Designing a nanobody against a HicB-like antitoxin

Target, a HicB-like antitoxin domain-containing protein from Fastidiosibacteraceae: MRGDLMKYNINIQEDSNGEYLVTFPDVPEAVTTVEKLTELHTQAADALVSAFDFYIEDKKPIPIPQNIGVDYITLPVGLAAKVYLYNEWLASNLKKTDIASKIGIAPSNLDRLFNLRYRSKIEAIEQALGAFDKHLDIRVI

Starting nanobody: QVQLQESGGGLVQAGGSLRLSCAVSGITLSTYSMYWYRQAPGKQRELVAIINGGGITRYADSAKGRFTISRDNTKNTVYLQMDNLKPEDTAVYYCNAARLYSQYWGQGTQVTVSS

Modelled complex:
């Protein structure tokens, strides 16, 4: 059950032009095409972030896959940590201002932690997860 | 130097159409996801449409069926075709080019829809 965290299953279908359609069974909103498989990881991650932006806009939990098949991509660790933080915050029903006060940071700094495209320090993300009694566990595989 | 310059905004009557353009320099458009956002006075900025690096498009519910995002990689330009405009569409519209941890914003163009 617990595989490498933040892997997302992909389906790859080559078309008649030699391009590849990439879909994500666990995130139906994410889809992209790539010309070269060497671009797969970068373009797949981008497609996922673009889809996650709509989940955040709608205040819905971002899907975290339970079962990983043969074909998948791994989300960058910083982005994965932010996805966990967002889902924890959403499940808490706490206001962002309450979280910012609880961990002693400015509201604008908390807003940056919830911005998937802003590069945040891993320590700041873990500090925010501490507001929900959660911690990051780091493994090298 | 990366620059995004929006144009094509203006005043239009409800039911009308506008086409916004976002001219991009300093990056290769096809390697970025391109976004249109809008912000009405006193409101938070909201996502309107995306065209990702693979050319796949997505829309906010408020824009579906009325707005079309597209891009022309030879002109390094992104477009937002807005049809059947409503007064609720009045906002400053912003172009955004993004990858994970890298993004650029335009200055915005005003769209005003009169009833």

The site centers on a target helix bearing Asp46, Ser50, Asp53 and Phe54. The nanobody's CDR2 reaches target Val31 to Thr33, while CDR3 lies against target Leu79 and Arg117 to Arg119. Numbering runs sequentially along each chain, without an antibody scheme. All structures and binding outcomes here are computed, and none is measured. Each round mutates the running best, initially the starting nanobody.

1. Q: What does G53S+G54A+R99L+Y101F do? In CDR2, Gly53 grazes target Gln43 and Asp46, and Gly54's backbone hydrogen-bonds to target Thr32 and Thr33. In CDR3, Arg99 grazes target Asp46 and Arg117, while Tyr101 bonds to the target's Leu79 backbone and packs against Tyr118 and Arg119.

A: Predicted affinity increases, and all four mutations are kept. Ser53 hydrogen-bonds to target Thr32, and Ala54 rests against it. Leu99 and neighboring Leu100 pack on target Thr42 and Asp46, and Phe101 on target Arg117 and Arg119. Closer nonpolar packing may explain the gain, but no single mutation can be credited.

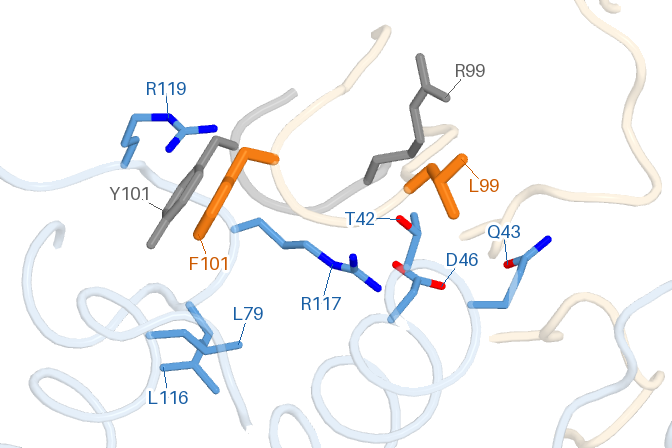
Y101F and R99L near target Thr42, Asp46, Arg117 and Arg119, with old side chains gray, new ones orange and target residues blue. In every panel, a dashed line is a polar contact in that particular model; only those that persist from model to model count as bonds in the text.

2. Q: How does Y35W+R58K fare? Tyr35 in CDR1 hydrogen-bonds to and packs against target Asp53 and Arg117. Arg58 in CDR2 lies on target Glu29 and Phe54.

A: Computed binding goes down sharply, and the pair is dropped. No reliable pose emerges. Tryptophan is bulkier and lacks the hydroxyl, while lysine lacks arginine's flat end, so either could be responsible.

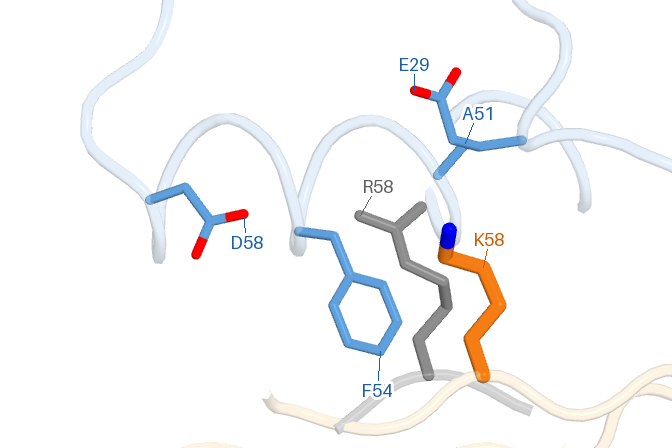
R58K beside target Glu29, Ala51, Phe54 and Asp58.

3. Q: What about N52L+Q103G? Asn52 in CDR2 hydrogen-bonds to the target's Val31 backbone. Gln103 in CDR3 packs on target Arg117 and bonds to its backbone.

A: The predicted effect is strongly negative, so neither stays. The model cannot place this variant with confidence. Both mutations remove a side-chain amide, which may matter, but their effects cannot be separated.

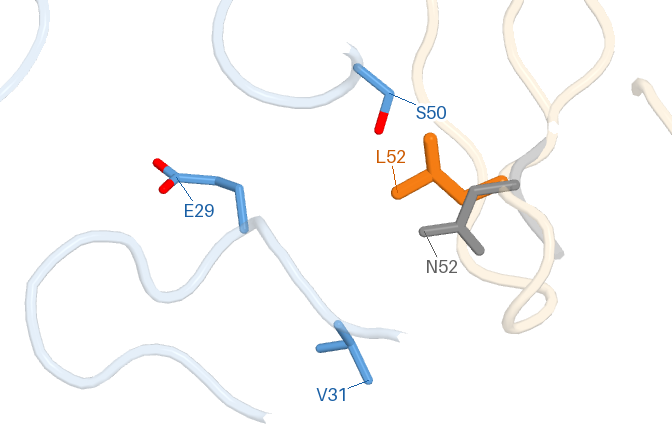
N52L, laid onto the earlier design's pose, near target Glu29, Val31 and Ser50.

4. Q: Ala98 in CDR3 sits against target Arg117. What happens with A98L?

A: Predicted affinity decreases steeply, and alanine stays. Without a trustworthy pose the cause is uncertain, but a space that suits a methyl group probably cannot hold leucine.

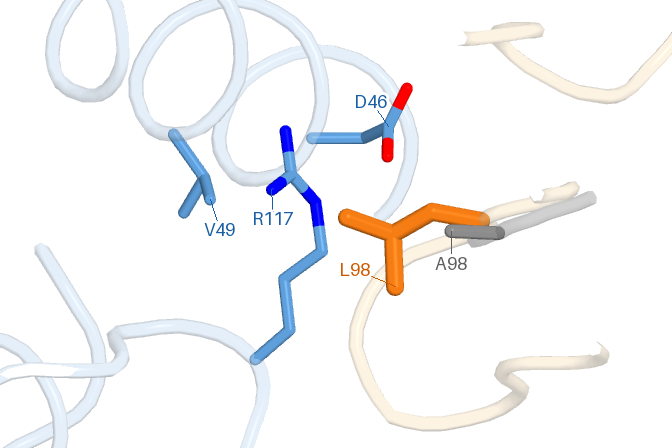
A98L among target Asp46, Val49 and Arg117.

5. Q: What does Y35G do, given the nanobody tyrosine's hydrogen bonds and packing with target Asp53 and Arg117?

A: It is expected to hurt, and Tyr35 remains. Glycine makes no lasting contact, and nanobody Gln103 loses its bond to the target's Arg117 backbone. The ring and hydroxyl likely help hold this patch together.

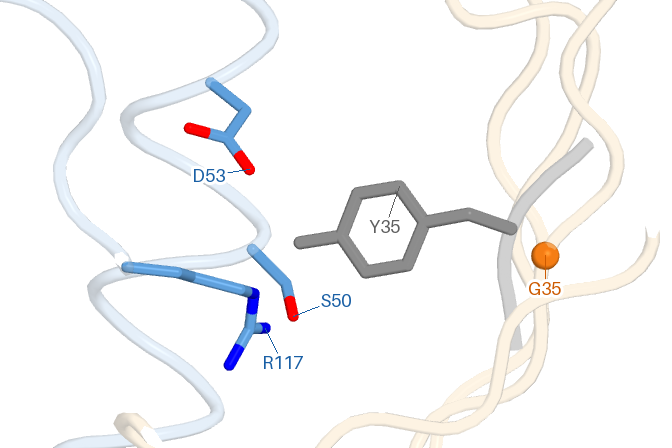
Y35G facing target Ser50, Asp53 and Arg117.

6. Q: Thr31 in CDR1 only brushes target Gln43. What follows from T31G?

A: Computed binding goes up, and Gly31 joins the running best. Its backbone hydrogen-bonds to target Gln43, and nanobody Phe101 gains packing on target Tyr118. Losing the branched side chain may let the backbone approach more closely.

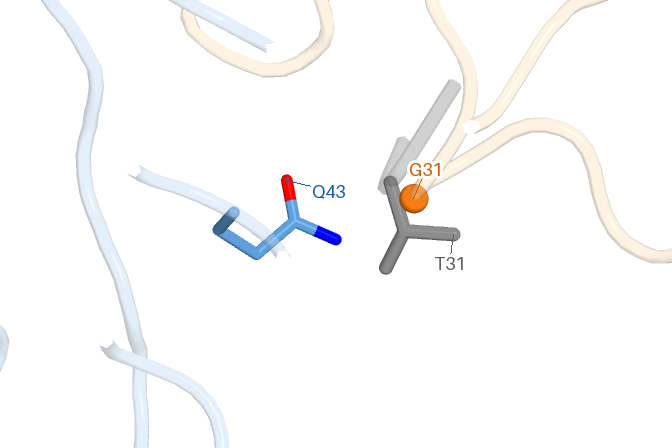
T31G next to target Gln43.

7. Q: In the running best, nanobody Ser53 hydrogen-bonds to target Thr32 and Gln43. How does S53T compare?

A: Predicted affinity decreases, so serine stays. Threonine keeps those bonds, but the nanobody loses the Gly31 bond to target Gln43 and the Phe101 packing on target Tyr118. The extra methyl may nudge the neighboring loops out of position.

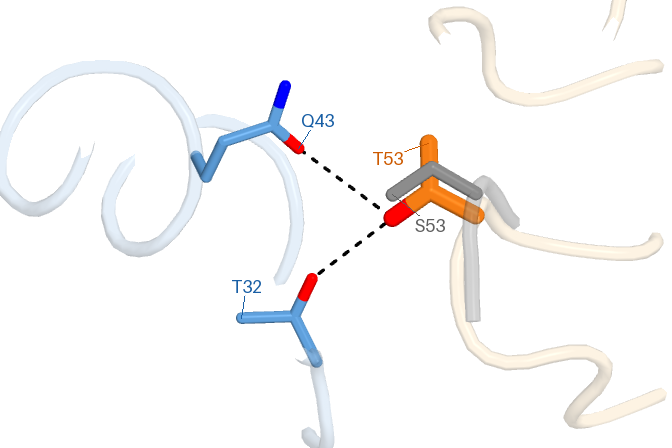
S53T with target Thr32 and Gln43.

8. Q: Ser102 in CDR3 has no consistent contact with the target. What does S102D bring?

A: The predicted effect is positive, and Asp102 is carried forward. It makes no consistent contact either, so the contacts do not explain the gain.

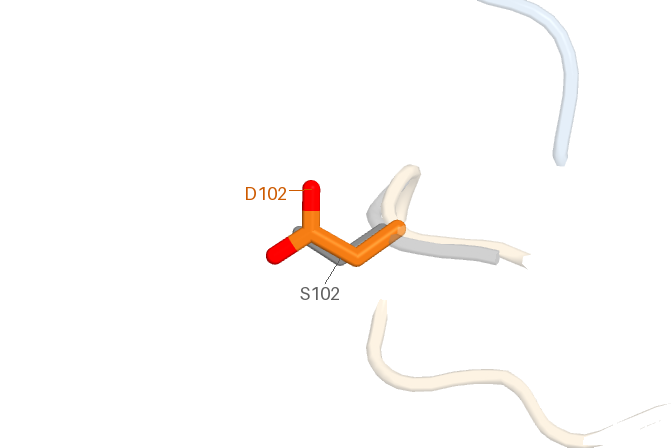
S102D, with no target residue close enough to be drawn.

9. Q: What comes of N52F+Y59W+L100G+F101Y? In CDR2, Asn52 bonds to the target's Val31 backbone and Tyr59 grazes target Phe54. In CDR3, Leu100 packs on target Thr42, Ala45 and Asp46, its backbone bonding to Asp46 and Arg117. Phe101 covers target Arg117 to Arg119.

A: Computed binding goes down heavily, no dependable pose is found, and the set is discarded. Removing Leu100's side chain could leave a cavity and loosen the loop, though the other mutations may share the blame.

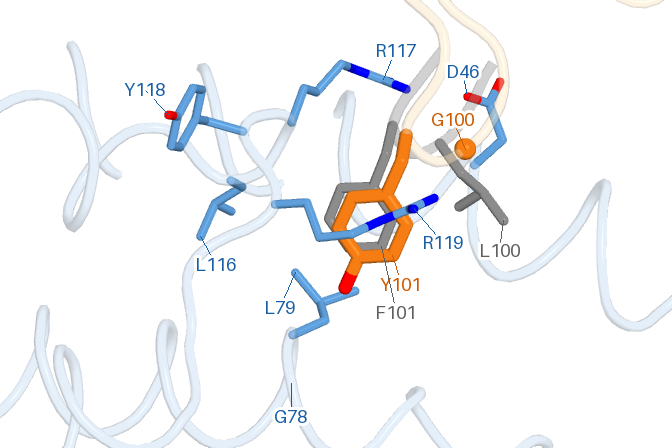
F101Y and L100G near target Asp46, Leu79 and Arg117 to Arg119.

10. Q: Ser33 in CDR1 hydrogen-bonds to target Asp46, and Ile50 in CDR2 packs on target Ser50 and Phe54. What does S33G+I50G do?

A: The pair is expected to help, and both glycines are adopted. Gly33 has no lasting contact, and Gly50 only skims target Phe54. Nanobody Tyr35 shifts from target Asp53 to Ser50, keeping its hydrogen bond to target Arg117 but not its packing there. Framework Gln44 gains a bond to target Asp111. The freed space may let the nanobody settle differently against the helix.

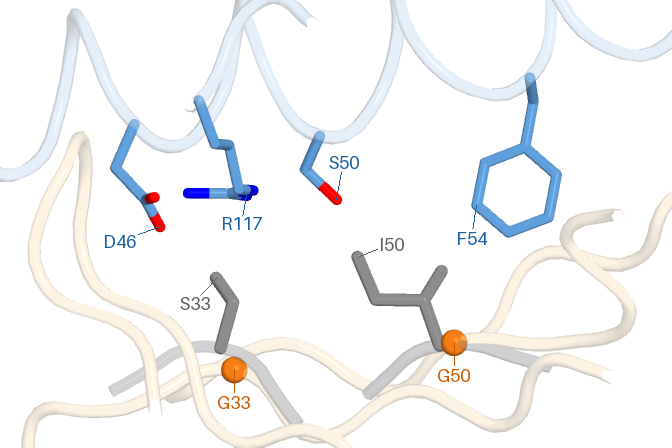
I50G and S33G opposite target Asp46, Ser50, Phe54 and Arg117.

11. Q: How does N52H+L100M fare? Nanobody Asn52 still bonds to the target's Val31 backbone, and Leu100 packs on target Thr42, Ala45 and Asp46.

A: Predicted affinity is essentially unchanged, and the running best stands. His52 packs on target Thr32 instead. Met100 keeps the backbone bonds and the packing on target Ala45 and Asp46, though not Thr42, while nanobody Ser53 loses its bond to target Gln43. Methionine seems a workable substitute, and the Asn52 bond appears dispensable in this pairing.

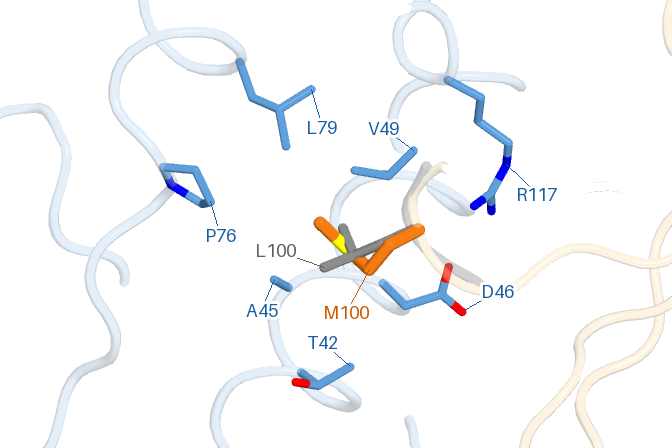
L100M amid target Thr42, Ala45, Asp46 and Arg117.

12. Q: Nanobody Arg58 lies across target Glu29 and Phe54. What changes with R58F?

A: Computed binding holds about level, so arginine is retained. Phe58 keeps those partners and adds target Ser50 and Ala51. Nanobody Tyr35 gains packing on target Phe54, while Ser53 loses its bond to target Gln43. The added packing may merely offset lost polar attraction.

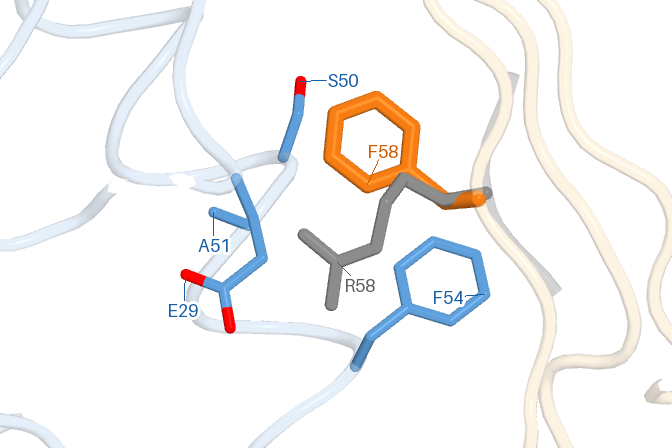
R58F against target Glu29, Ser50, Ala51 and Phe54.

13. Q: Nanobody Tyr35 now packs on target Ser50 and hydrogen-bonds to it and Arg117. What does Y35G do in this setting?

A: Once more the predicted effect is negative, and tyrosine stays. Glycine holds no steady contact, and nanobody Ser53 lets go of target Gln43. Tyrosine apparently earns its place in both arrangements.

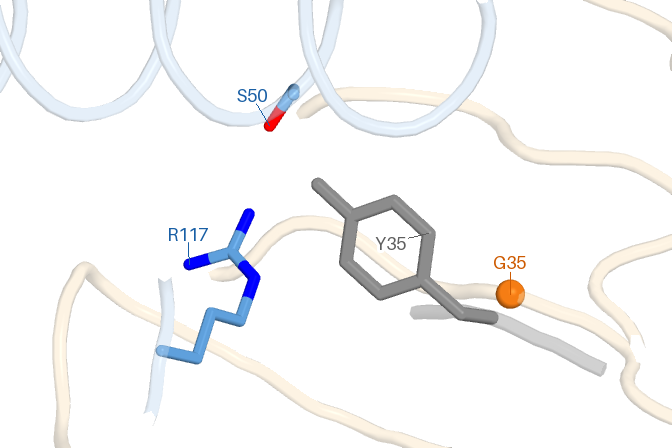
Y35G across from target Ser50 and Arg117.

14. Q: What about Y59R+F101Y? Nanobody Tyr59 grazes target Phe54 and Asp58, and Phe101 packs on target Leu79, Arg117 and Arg119.

A: Computed binding barely moves, and neither is kept. Arg59 only brushes target Phe54. Tyr101 trades target Leu79 for Tyr118, and nanobody Gln103 regains its bond to the target's Arg117 backbone. Either aromatic ring seems able to serve at position 101.

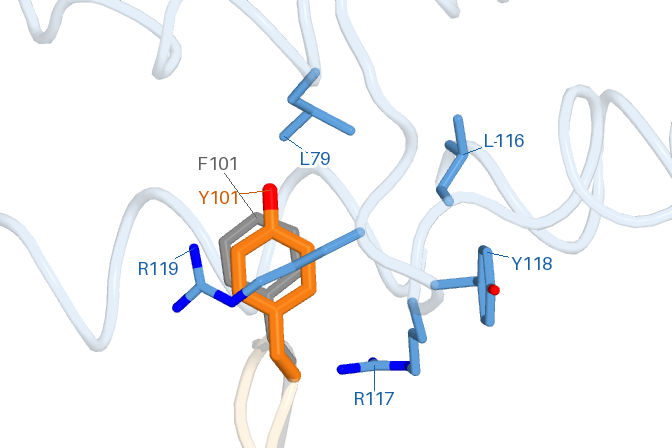
F101Y beside target Leu79, Arg117, Tyr118 and Arg119.

15. Q: What does Y59E do to nanobody Tyr59's light contact with target Phe54 and Asp58, and to the outcome?

A: The predicted effect is neutral, and the running best is unchanged. Glu59 merely skims target Phe54, so the position is probably too peripheral to matter much.

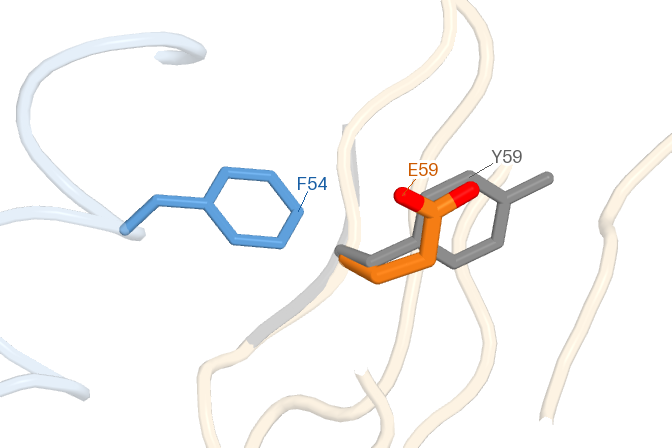
Y59E near target Phe54.

16. Q: How does Y59D+Q103F turn out? Nanobody Tyr59 sits lightly by target Phe54 and Asp58, and Gln103 packs on target Arg117.

A: Predicted affinity decreases, and both are rejected. The new residues keep the same partners, but nanobody Ser53 loses its bond to target Gln43, and Ala54 its packing on target Thr33. A like-charge approach between nanobody Lys64 and target Lys60 also disappears. Since glutamate was tolerated at 59, Phe103 is the likelier cause, though it is not tested alone.

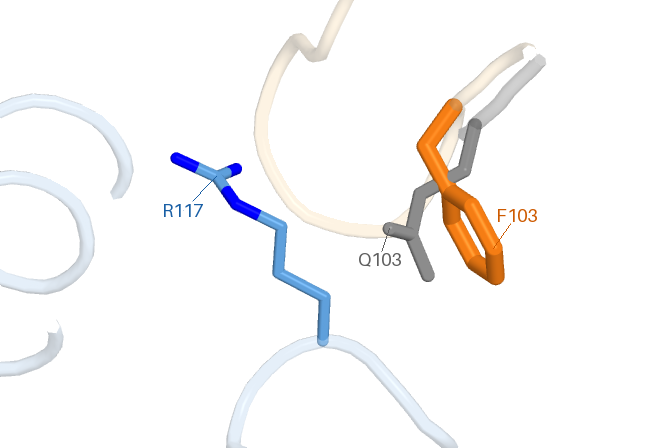
Q103F against target Arg117.

The overall best comes from round 10 and carries T31G+S33G+I50G+G53S+G54A+R99L+Y101F+S102D. Its predicted binding is far better than the start's, and its interface is modelled with confidence.

Final nanobody: QVQLQESGGGLVQAGGSLRLSCAVSGITLSGYGMYWYRQAPGKQRELVAGINSAGITRYADSAKGRFTISRDNTKNTVYLQMDNLKPEDTAVYYCNAALLFDQYWGQGTQVTVSS

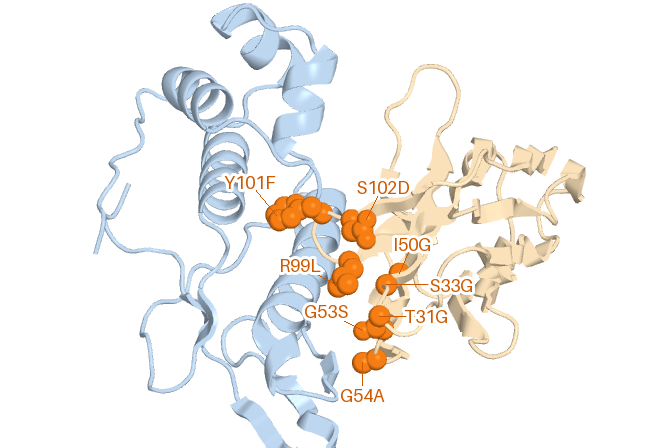
The final complex, with the target pale blue, the nanobody pale orange and side chains that differ from the start as orange spheres.

What does this target want? The predictions favor a tyrosine at nanobody position 35, bonding to target Ser50 and Arg117, and a small alanine at 98 against that arginine. They favor nonpolar side chains at 99 and 100 over target Thr42 to Asp46, with an aromatic ring at 101 along target Arg117 and Arg119. In CDR2, the favored design has serine at 53 by target Gln43, alanine at 54 on target Thr32, and arginine or phenylalanine at 58 over target Phe54. Glycine is favored at 31, as are the paired glycines at 33 and 50 and, for unexplained reasons, aspartate at 102. Position 59 looks permissive.

The predictions argue against stripping Tyr35, putting leucine at 98 or adding a methyl to Ser53. Tryptophan at 35, lysine at 58, leucine or phenylalanine at 52, glycine at 100 and replacements for Gln103 also call for caution, although they lower predicted affinity only as parts of combinations and are never tried alone.